The target was a nuclear transport factor 2 family protein from Frankiaceae.

Target sequence: MAVFHSAATAAAGTGTDQLVHRLLAAVGGGNWDELSEILHPEFTITEPRSLPWGGVHIGIGSYITLMTAIVGMFDLDFRTEWLLRQGDRMILRATVTFTDRATGNNVAMPTVELFTISGGLLRASEVYFADTAALLALLPSAG

Starting nanobody, numbered sequentially along its chain: QVQLVESGGGLVQPGRSLRLSCAASGYLVEFLVFAWYRQAPGKQRELVASITYYGRTDYADSVKGRFTISRDNGKNTVYLQMNSLKPEDTAVYYCNVPYSNYWGQGTQVTVSS

Predicted complex (target, then binder):
Amino acid sequence: MAVFHSAATAAAGTGTDQLVHRLLAAVGGGNWDELSEILHPEFTITEPRSLPWGGVHIGIGSYITLMTAIVGMFDLDFRTEWLLRQGDRMILRATVTFTDRATGNNVAMPTVELFTISGGLLRASEVYFADTAALLALLPSAG
Amino acid sequence: QVQLVESGGGLVQPGRSLRLSCAASGYLVEFLVFAWYRQAPGKQRELVASITYYGRTDYADSVKGRFTISRDNGKNTVYLQMNSLKPEDTAVYYCNVPYSNYWGQGTQVTVSS
């Protein structure tokens, strides 16, 4: 079952250069069992703190549950624009459209994700959304 | 990891009501979307209802107006109130977290005179 829609720009390269593309394909396709070949066991993803699920999530299992929560709320259209690598760091630039599954309301925004590679695997990710306030506006008022 | 445990199924007469429960435990369960699916004999499994962590709901056309999904975030429990039951509602009902491999074991609902 597809988890989110992703249109990736084909990248040249081998080995660890493909880790981010492999991650997006595996998560987008719901292929959770493949993640142990892509992510370090202690893989850490940091989401913007202003979001209800924001902060640091440690481990492959935590990452899977986090992604499940997010895509359960939103239909995601994840369009990769470019990917750069320097050493053990990678920078993913994408445009993501978040569509609330219940209402159909949506917002699109630039995103940046900073990855670290260790031991041939993705070790960490920091996620930056251009407009967390716009994303929060899709959620019910806090009151 | 997330665990889901259903309860509340049984045998009832047409026109009666049942309430199913799904107790969820594990990581980030307070943020998960929950769904009820059902599978009748010889049929494909079908979505019945879903609910987000902030309470927005969606229903299959066949159950709208009769079934209500709700959740108690303090207990991490999801409910399916099934009113005006029909023989066509006979199925195993499953609790699920959409887009995941997290499924309960199912609870049988039989509607028969």

Every structure and binding verdict here came from computation, not measurement.

The first candidate carried Y27N, in the binder's CDR1 loop, where the tyrosine hydrogen-bonded to target H57 and lay against S62 and T65. The Y27N variant was predicted to engage the target far less strongly than the starting design did. It could not be placed on the target with confidence. Asparagine can form hydrogen bonds, but it probably lacked the reach and broad surface of the ring. The starting sequence remained the working design.

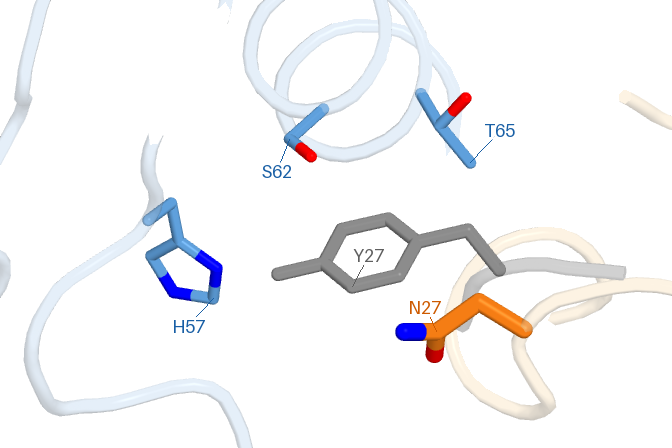
Y27N laid onto the earlier design's pose, with the old side chain gray, the new one orange, and target H57, S62 and T65 blue. Only one of the repeated predictions is pictured each time, with dashes for its possible hydrogen bonds; some don't hold up in repeat predictions, and the text doesn't count them.

In CDR2, R56S shortened an arginine that rested on target loop residues A102 and T103. In the prediction, this form performed about on a par with the working design. The serine only grazed A102, which suggested that the arginine's contacts there had contributed little. The edit was not kept.

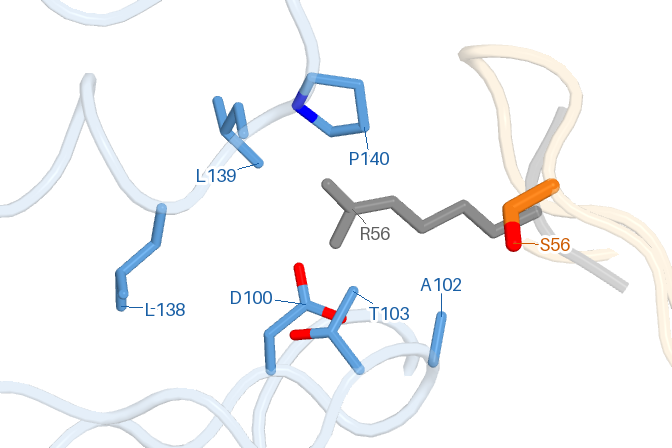
R56S among target residues including D100, A102, T103 and P140.

Y102H replaced a CDR3 tyrosine that hydrogen-bonded to T65, on a target helix. On this prediction, Y102H would make binding weaker. The histidine held no lasting contact, perhaps because it was too short to reach T65. Elsewhere, binder F31 came away from target W53, and binder Y99 from target V3, so the effect seemed to spread beyond the edited site.

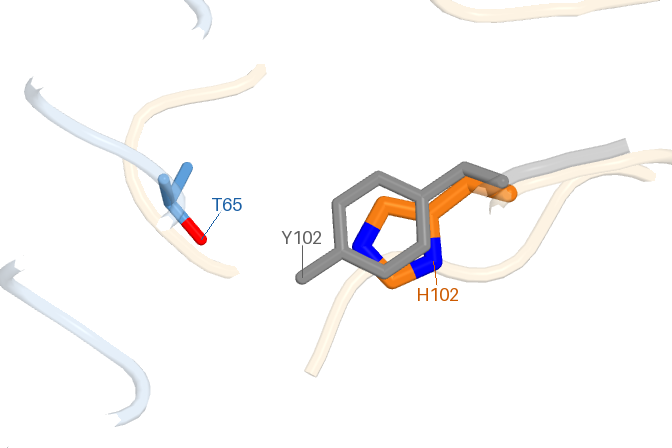
Y102H shown with target T65.

The edit L32I exchanged a CDR1 leucine, which sat against target A69, for its isomer. For predicted binding, L32I was severely detrimental. No reliable pose emerged, leaving no new contacts to inspect. Isoleucine is similarly hydrophobic but branches closer to the backbone, and that shape may have fitted poorly against the target helix or disturbed the loop itself.

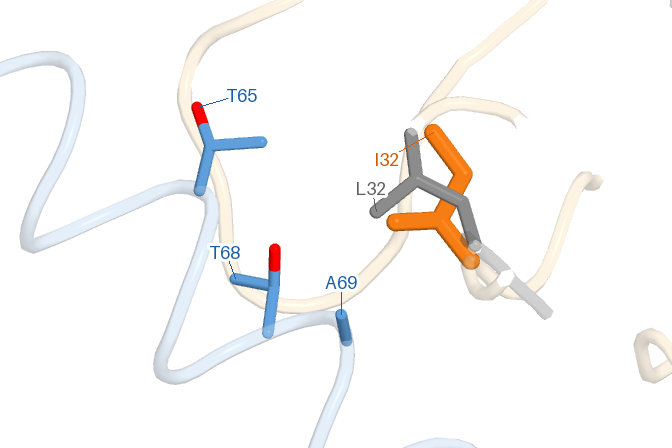
L32I shown with target T65, T68 and A69.

Y102N put a small amide in place of the CDR3 tyrosine that bonded to target T65. When this variant was compared with the working design, its computed binding was judged far worse. Its position on the target was uncertain. Asparagine is shorter than tyrosine and, unlike histidine, has no ring, so a polar group alone was apparently not enough here.

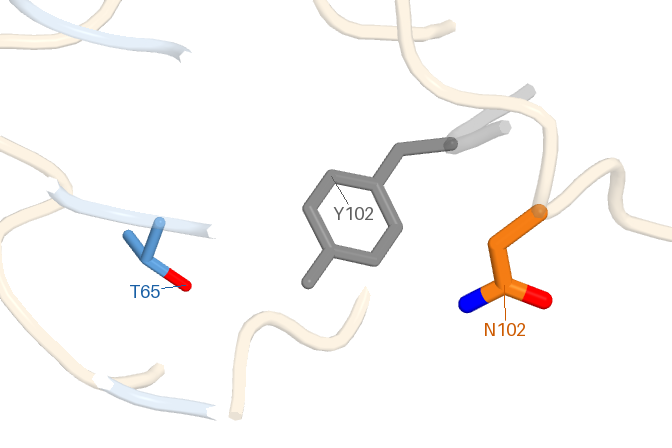
Y102N shown with target T65.

Also in CDR3, Y99P replaced a tyrosine that touched target M1, V3, V71, G72 and R101 and hydrogen-bonded to that arginine. The Y99P variant was modelled as engaging the target much less strongly than the working design did. Proline retained only V3 and V71, while binder L28 lost target H57 and binder F31 lost target W53. The missing ring and hydrogen bond were likely causes, and proline's constrained backbone may also have reshaped the loop.

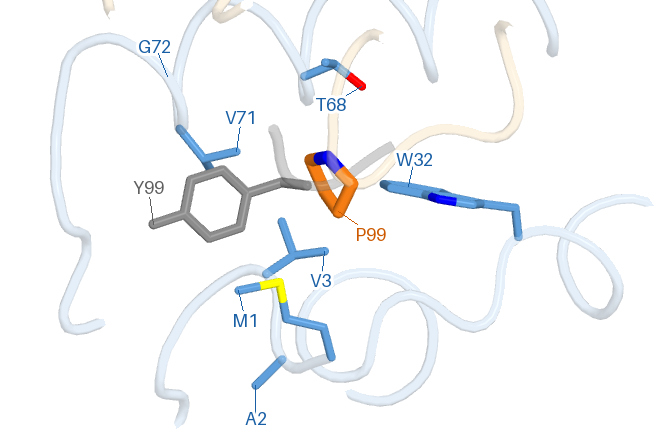
Y99P among target residues including M1, V3, V71 and G72.

Back in CDR1, F31L changed a phenylalanine that leaned on target loop residues P52 and W53. Against the target, the F31L form was predicted to perform better than the working design. Leucine touched the same residues, so the contacts alone did not explain the gain. A smaller side chain that was still hydrophobic may simply have settled in more comfortably. This candidate became the working design, and F31L was carried forward.

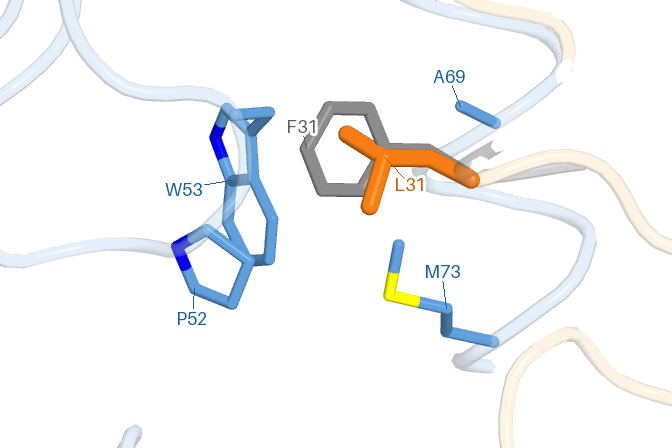
F31L shown with target P52, W53, A69 and M73.

On that background came Y99Q. The CDR3 tyrosine now lay against target V3, V71, G72 and R101, with a hydrogen bond to R101 and a backbone hydrogen bond to W32. By this prediction, Y99Q would weaken binding. Glutamine stayed in the same neighbourhood but made only glancing contacts, including with V3, V71 and R101. Since it lacks proline's backbone constraint, the loss of tyrosine's broad ring was a plausible cause common to both edits.

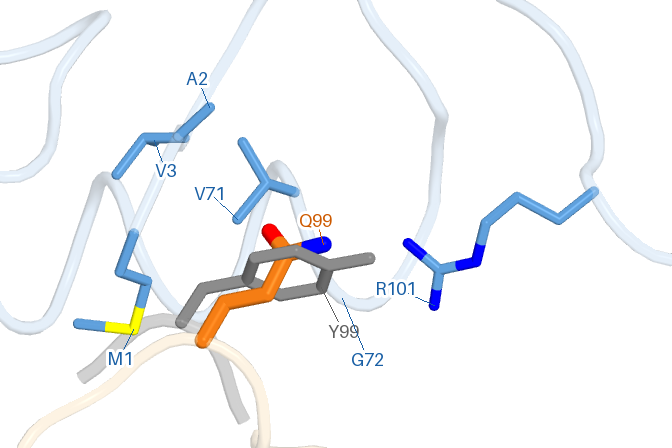
Y99Q among target residues including V3, V71, G72 and R101.

L32F enlarged the CDR1 leucine, which in the working design nestled against target T65, T68 and A69. The edit was computed to be highly detrimental to binding. As with isoleucine, the complex could not be modelled confidently. Both an isomer and a larger hydrophobic residue had now fared badly, suggesting that this face of the helix called for leucine's particular shape.

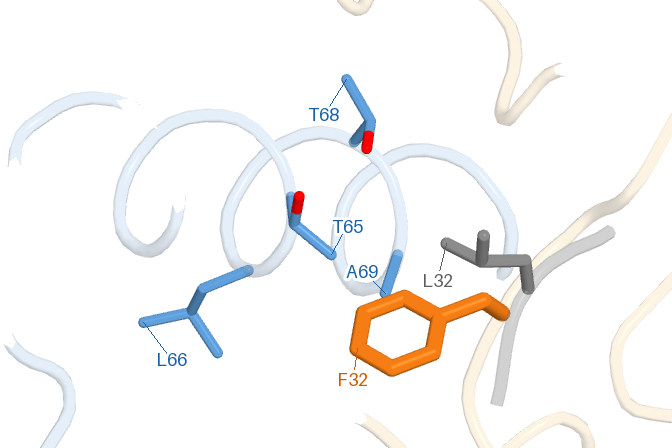
L32F shown with target T65, L66, T68 and A69.

Y27F removed just the hydroxyl from the CDR1 tyrosine that bonded to target H57 and covered S62 and T65. Set against the working design, its predicted binding was judged worse. The ring still touched H57, S62 and T65, but the hydrogen bond was gone. Binder L28 lost target H57 and binder L32 lost target T65, while binder L31 and N101 picked up target M73 and W32, respectively. The hydroxyl probably helped to position CDR1, and the new contacts did not appear to make up for it.

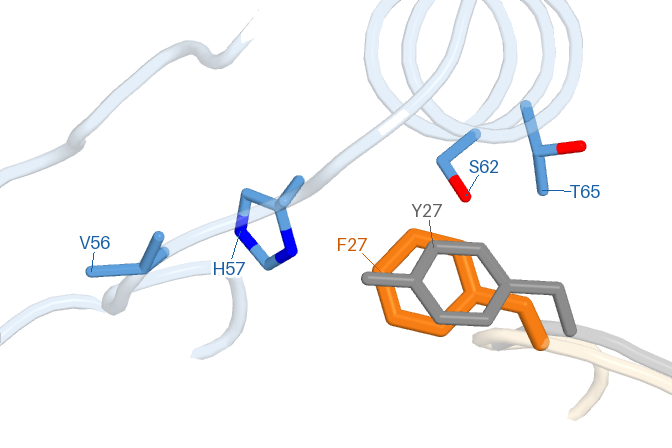
Y27F shown with target V56, H57, S62 and T65.

In CDR3, S100G stripped the side chain from a serine that rested on target T68. The S100G variant was expected to engage the target about as strongly as the working design did. Glycine merely brushed target W32 and T68, so the serine's contact seemed to matter little. The working design kept its serine.

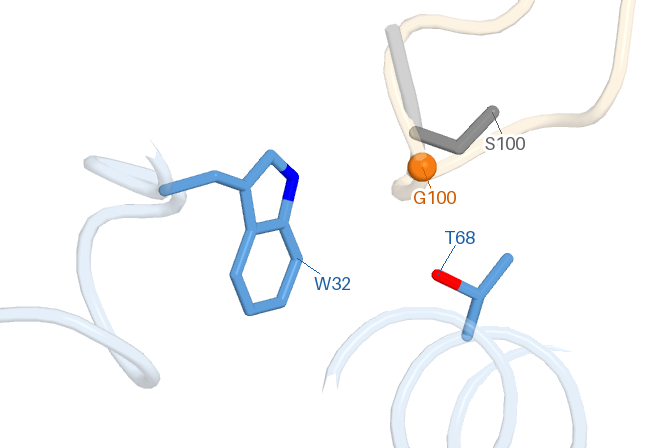
S100G shown with target W32 and T68.

Y102R placed a long, positively charged side chain where the CDR3 tyrosine hydrogen-bonded to target T65. As modelled, the Y102R form performed worse than the working design. The arginine found no stable partner, although binder Y27 gained packing against target H57 and binder R56 bonded to the backbone of target A102. Taken with histidine and asparagine, this suggested that the site favored a polar group held rigidly at tyrosine's distance from the backbone.

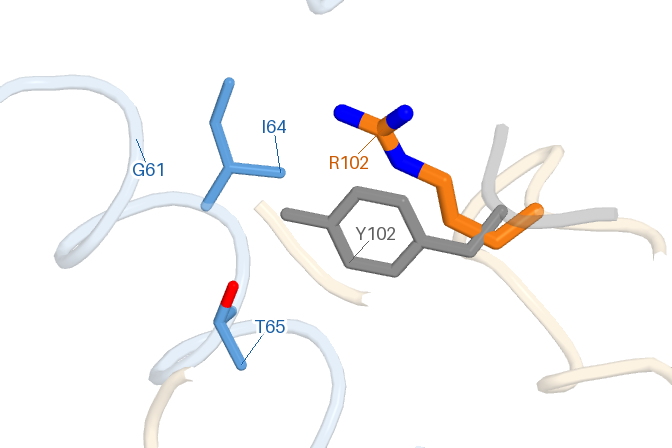
Y102R shown with target G61, I64 and T65.

Y27S kept a hydroxyl but removed the ring of the CDR1 tyrosine that met target H57, S62 and T65. On this prediction, Y27S would make binding far weaker. No trustworthy pose was found. Serine's hydroxyl sits close to the backbone and presumably could not reach H57. Serine and asparagine had each cost more than phenylalanine, which pointed to the ring as the foundation of this contact and the hydrogen bond as a useful addition.

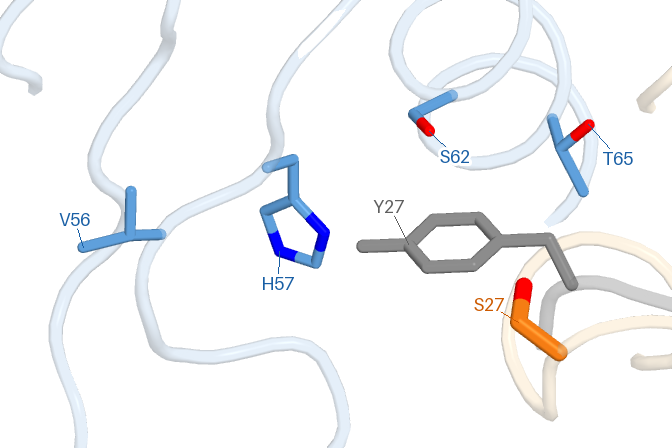
Y27S laid onto the earlier design's pose, with target V56, H57, S62 and T65.

In CDR2, Y53M swapped a tyrosine lying against target M73 for methionine. For predicted binding, Y53M was essentially neutral. The new side chain also touched M73, so a flexible nonpolar chain seemed to serve as well as an aromatic ring at this spot. The edit was not carried forward.

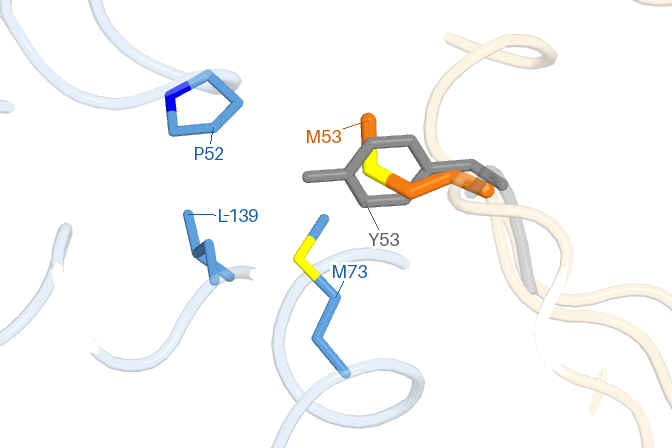
Y53M shown with target P52, M73 and L139.

R56Y replaced the CDR2 arginine, whose contact in the working design was target A102. In the comparison with that design, its computed binding was judged roughly equivalent. Tyrosine spread across target A102, T103 and P140. Neither less contact with serine nor more with tyrosine had made a clear difference, so this position appeared tolerant. The arginine stayed.

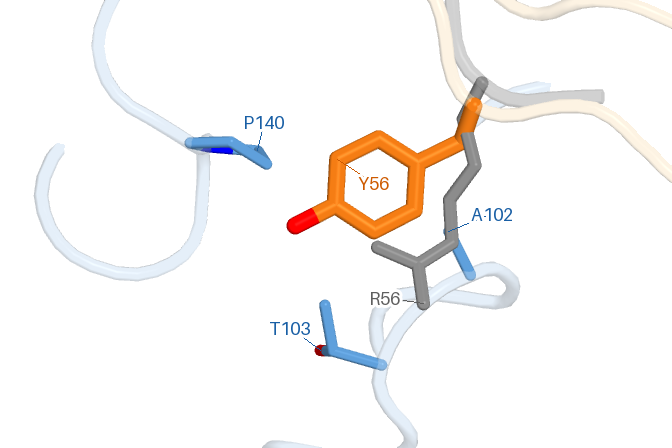
R56Y shown with target A102, T103 and P140.

Y54R introduced a positive charge in place of a CDR2 tyrosine that sat against target P140. The Y54R variant was predicted to engage the target more strongly than the working design did. The arginine itself only skimmed target L139, P140, S141 and A142, so its own contacts did not account for the gain. Elsewhere, binder L31 reached target M73 and binder R56 reached target P140. Replacing the ring may have let these residues settle closer to the target. The edit was kept.

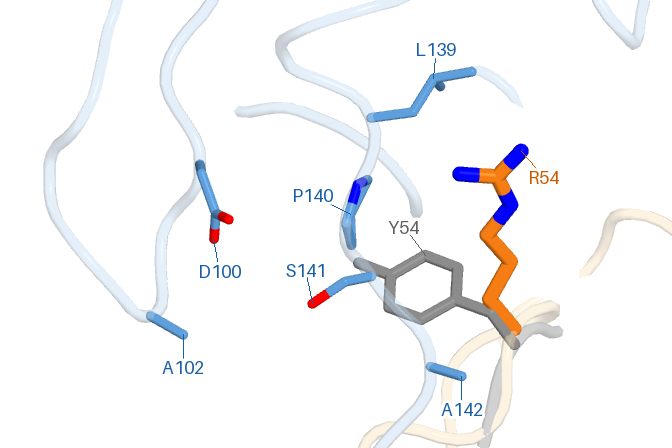
Y54R shown with target D100, A102, L139, P140, S141 and A142.

The best design overall was F31L/Y54R, which had a confidently modelled interface and far better predicted binding than the starting nanobody.

Final sequence: QVQLVESGGGLVQPGRSLRLSCAASGYLVELLVFAWYRQAPGKQRELVASITYRGRTDYADSVKGRFTISRDNGKNTVYLQMNSLKPEDTAVYYCNVPYSNYWGQGTQVTVSS

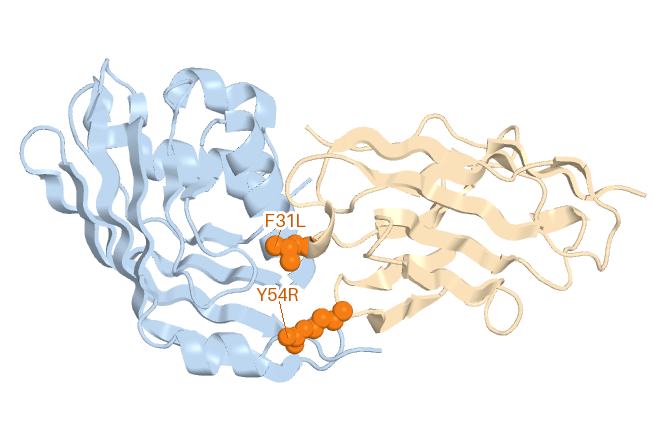
The whole final complex, with the target pale blue, the binder pale orange and the F31L/Y54R side chains as orange spheres.

Taken together, the predictions favored a binder that gripped the target's helical stretch from G61 to M73 with well-placed tyrosines and a closely fitted leucine. Binder Y27 supplied a ring against target S62 and T65 and a hydroxyl for H57. Binder Y99 covered target V71 and G72 and bonded to R101, while binder Y102 bonded to target T65. Binder L32 lay on target T65, T68 and A69. Every replacement tried at these positions weakened predicted binding, even the conservative ones. Binder Q1, L28 and V33 also touched this stretch, but were never edited, so their importance remained untested.

The room for improvement lay beside that core. The predictions preferred leucine to phenylalanine at binder position 31, facing target P52, W53 and M73, and arginine to tyrosine at binder position 54, near the target's C-terminal tail. Binder positions 53, 56 and 100 tolerated the edits tried, although R56 formed a salt bridge with target D100 in the final design and was not retested there. What the predictions most strongly disfavored in the binder was a short polar side chain at 27 or 102, proline at 99, and either branching near the backbone or an aromatic ring at 32.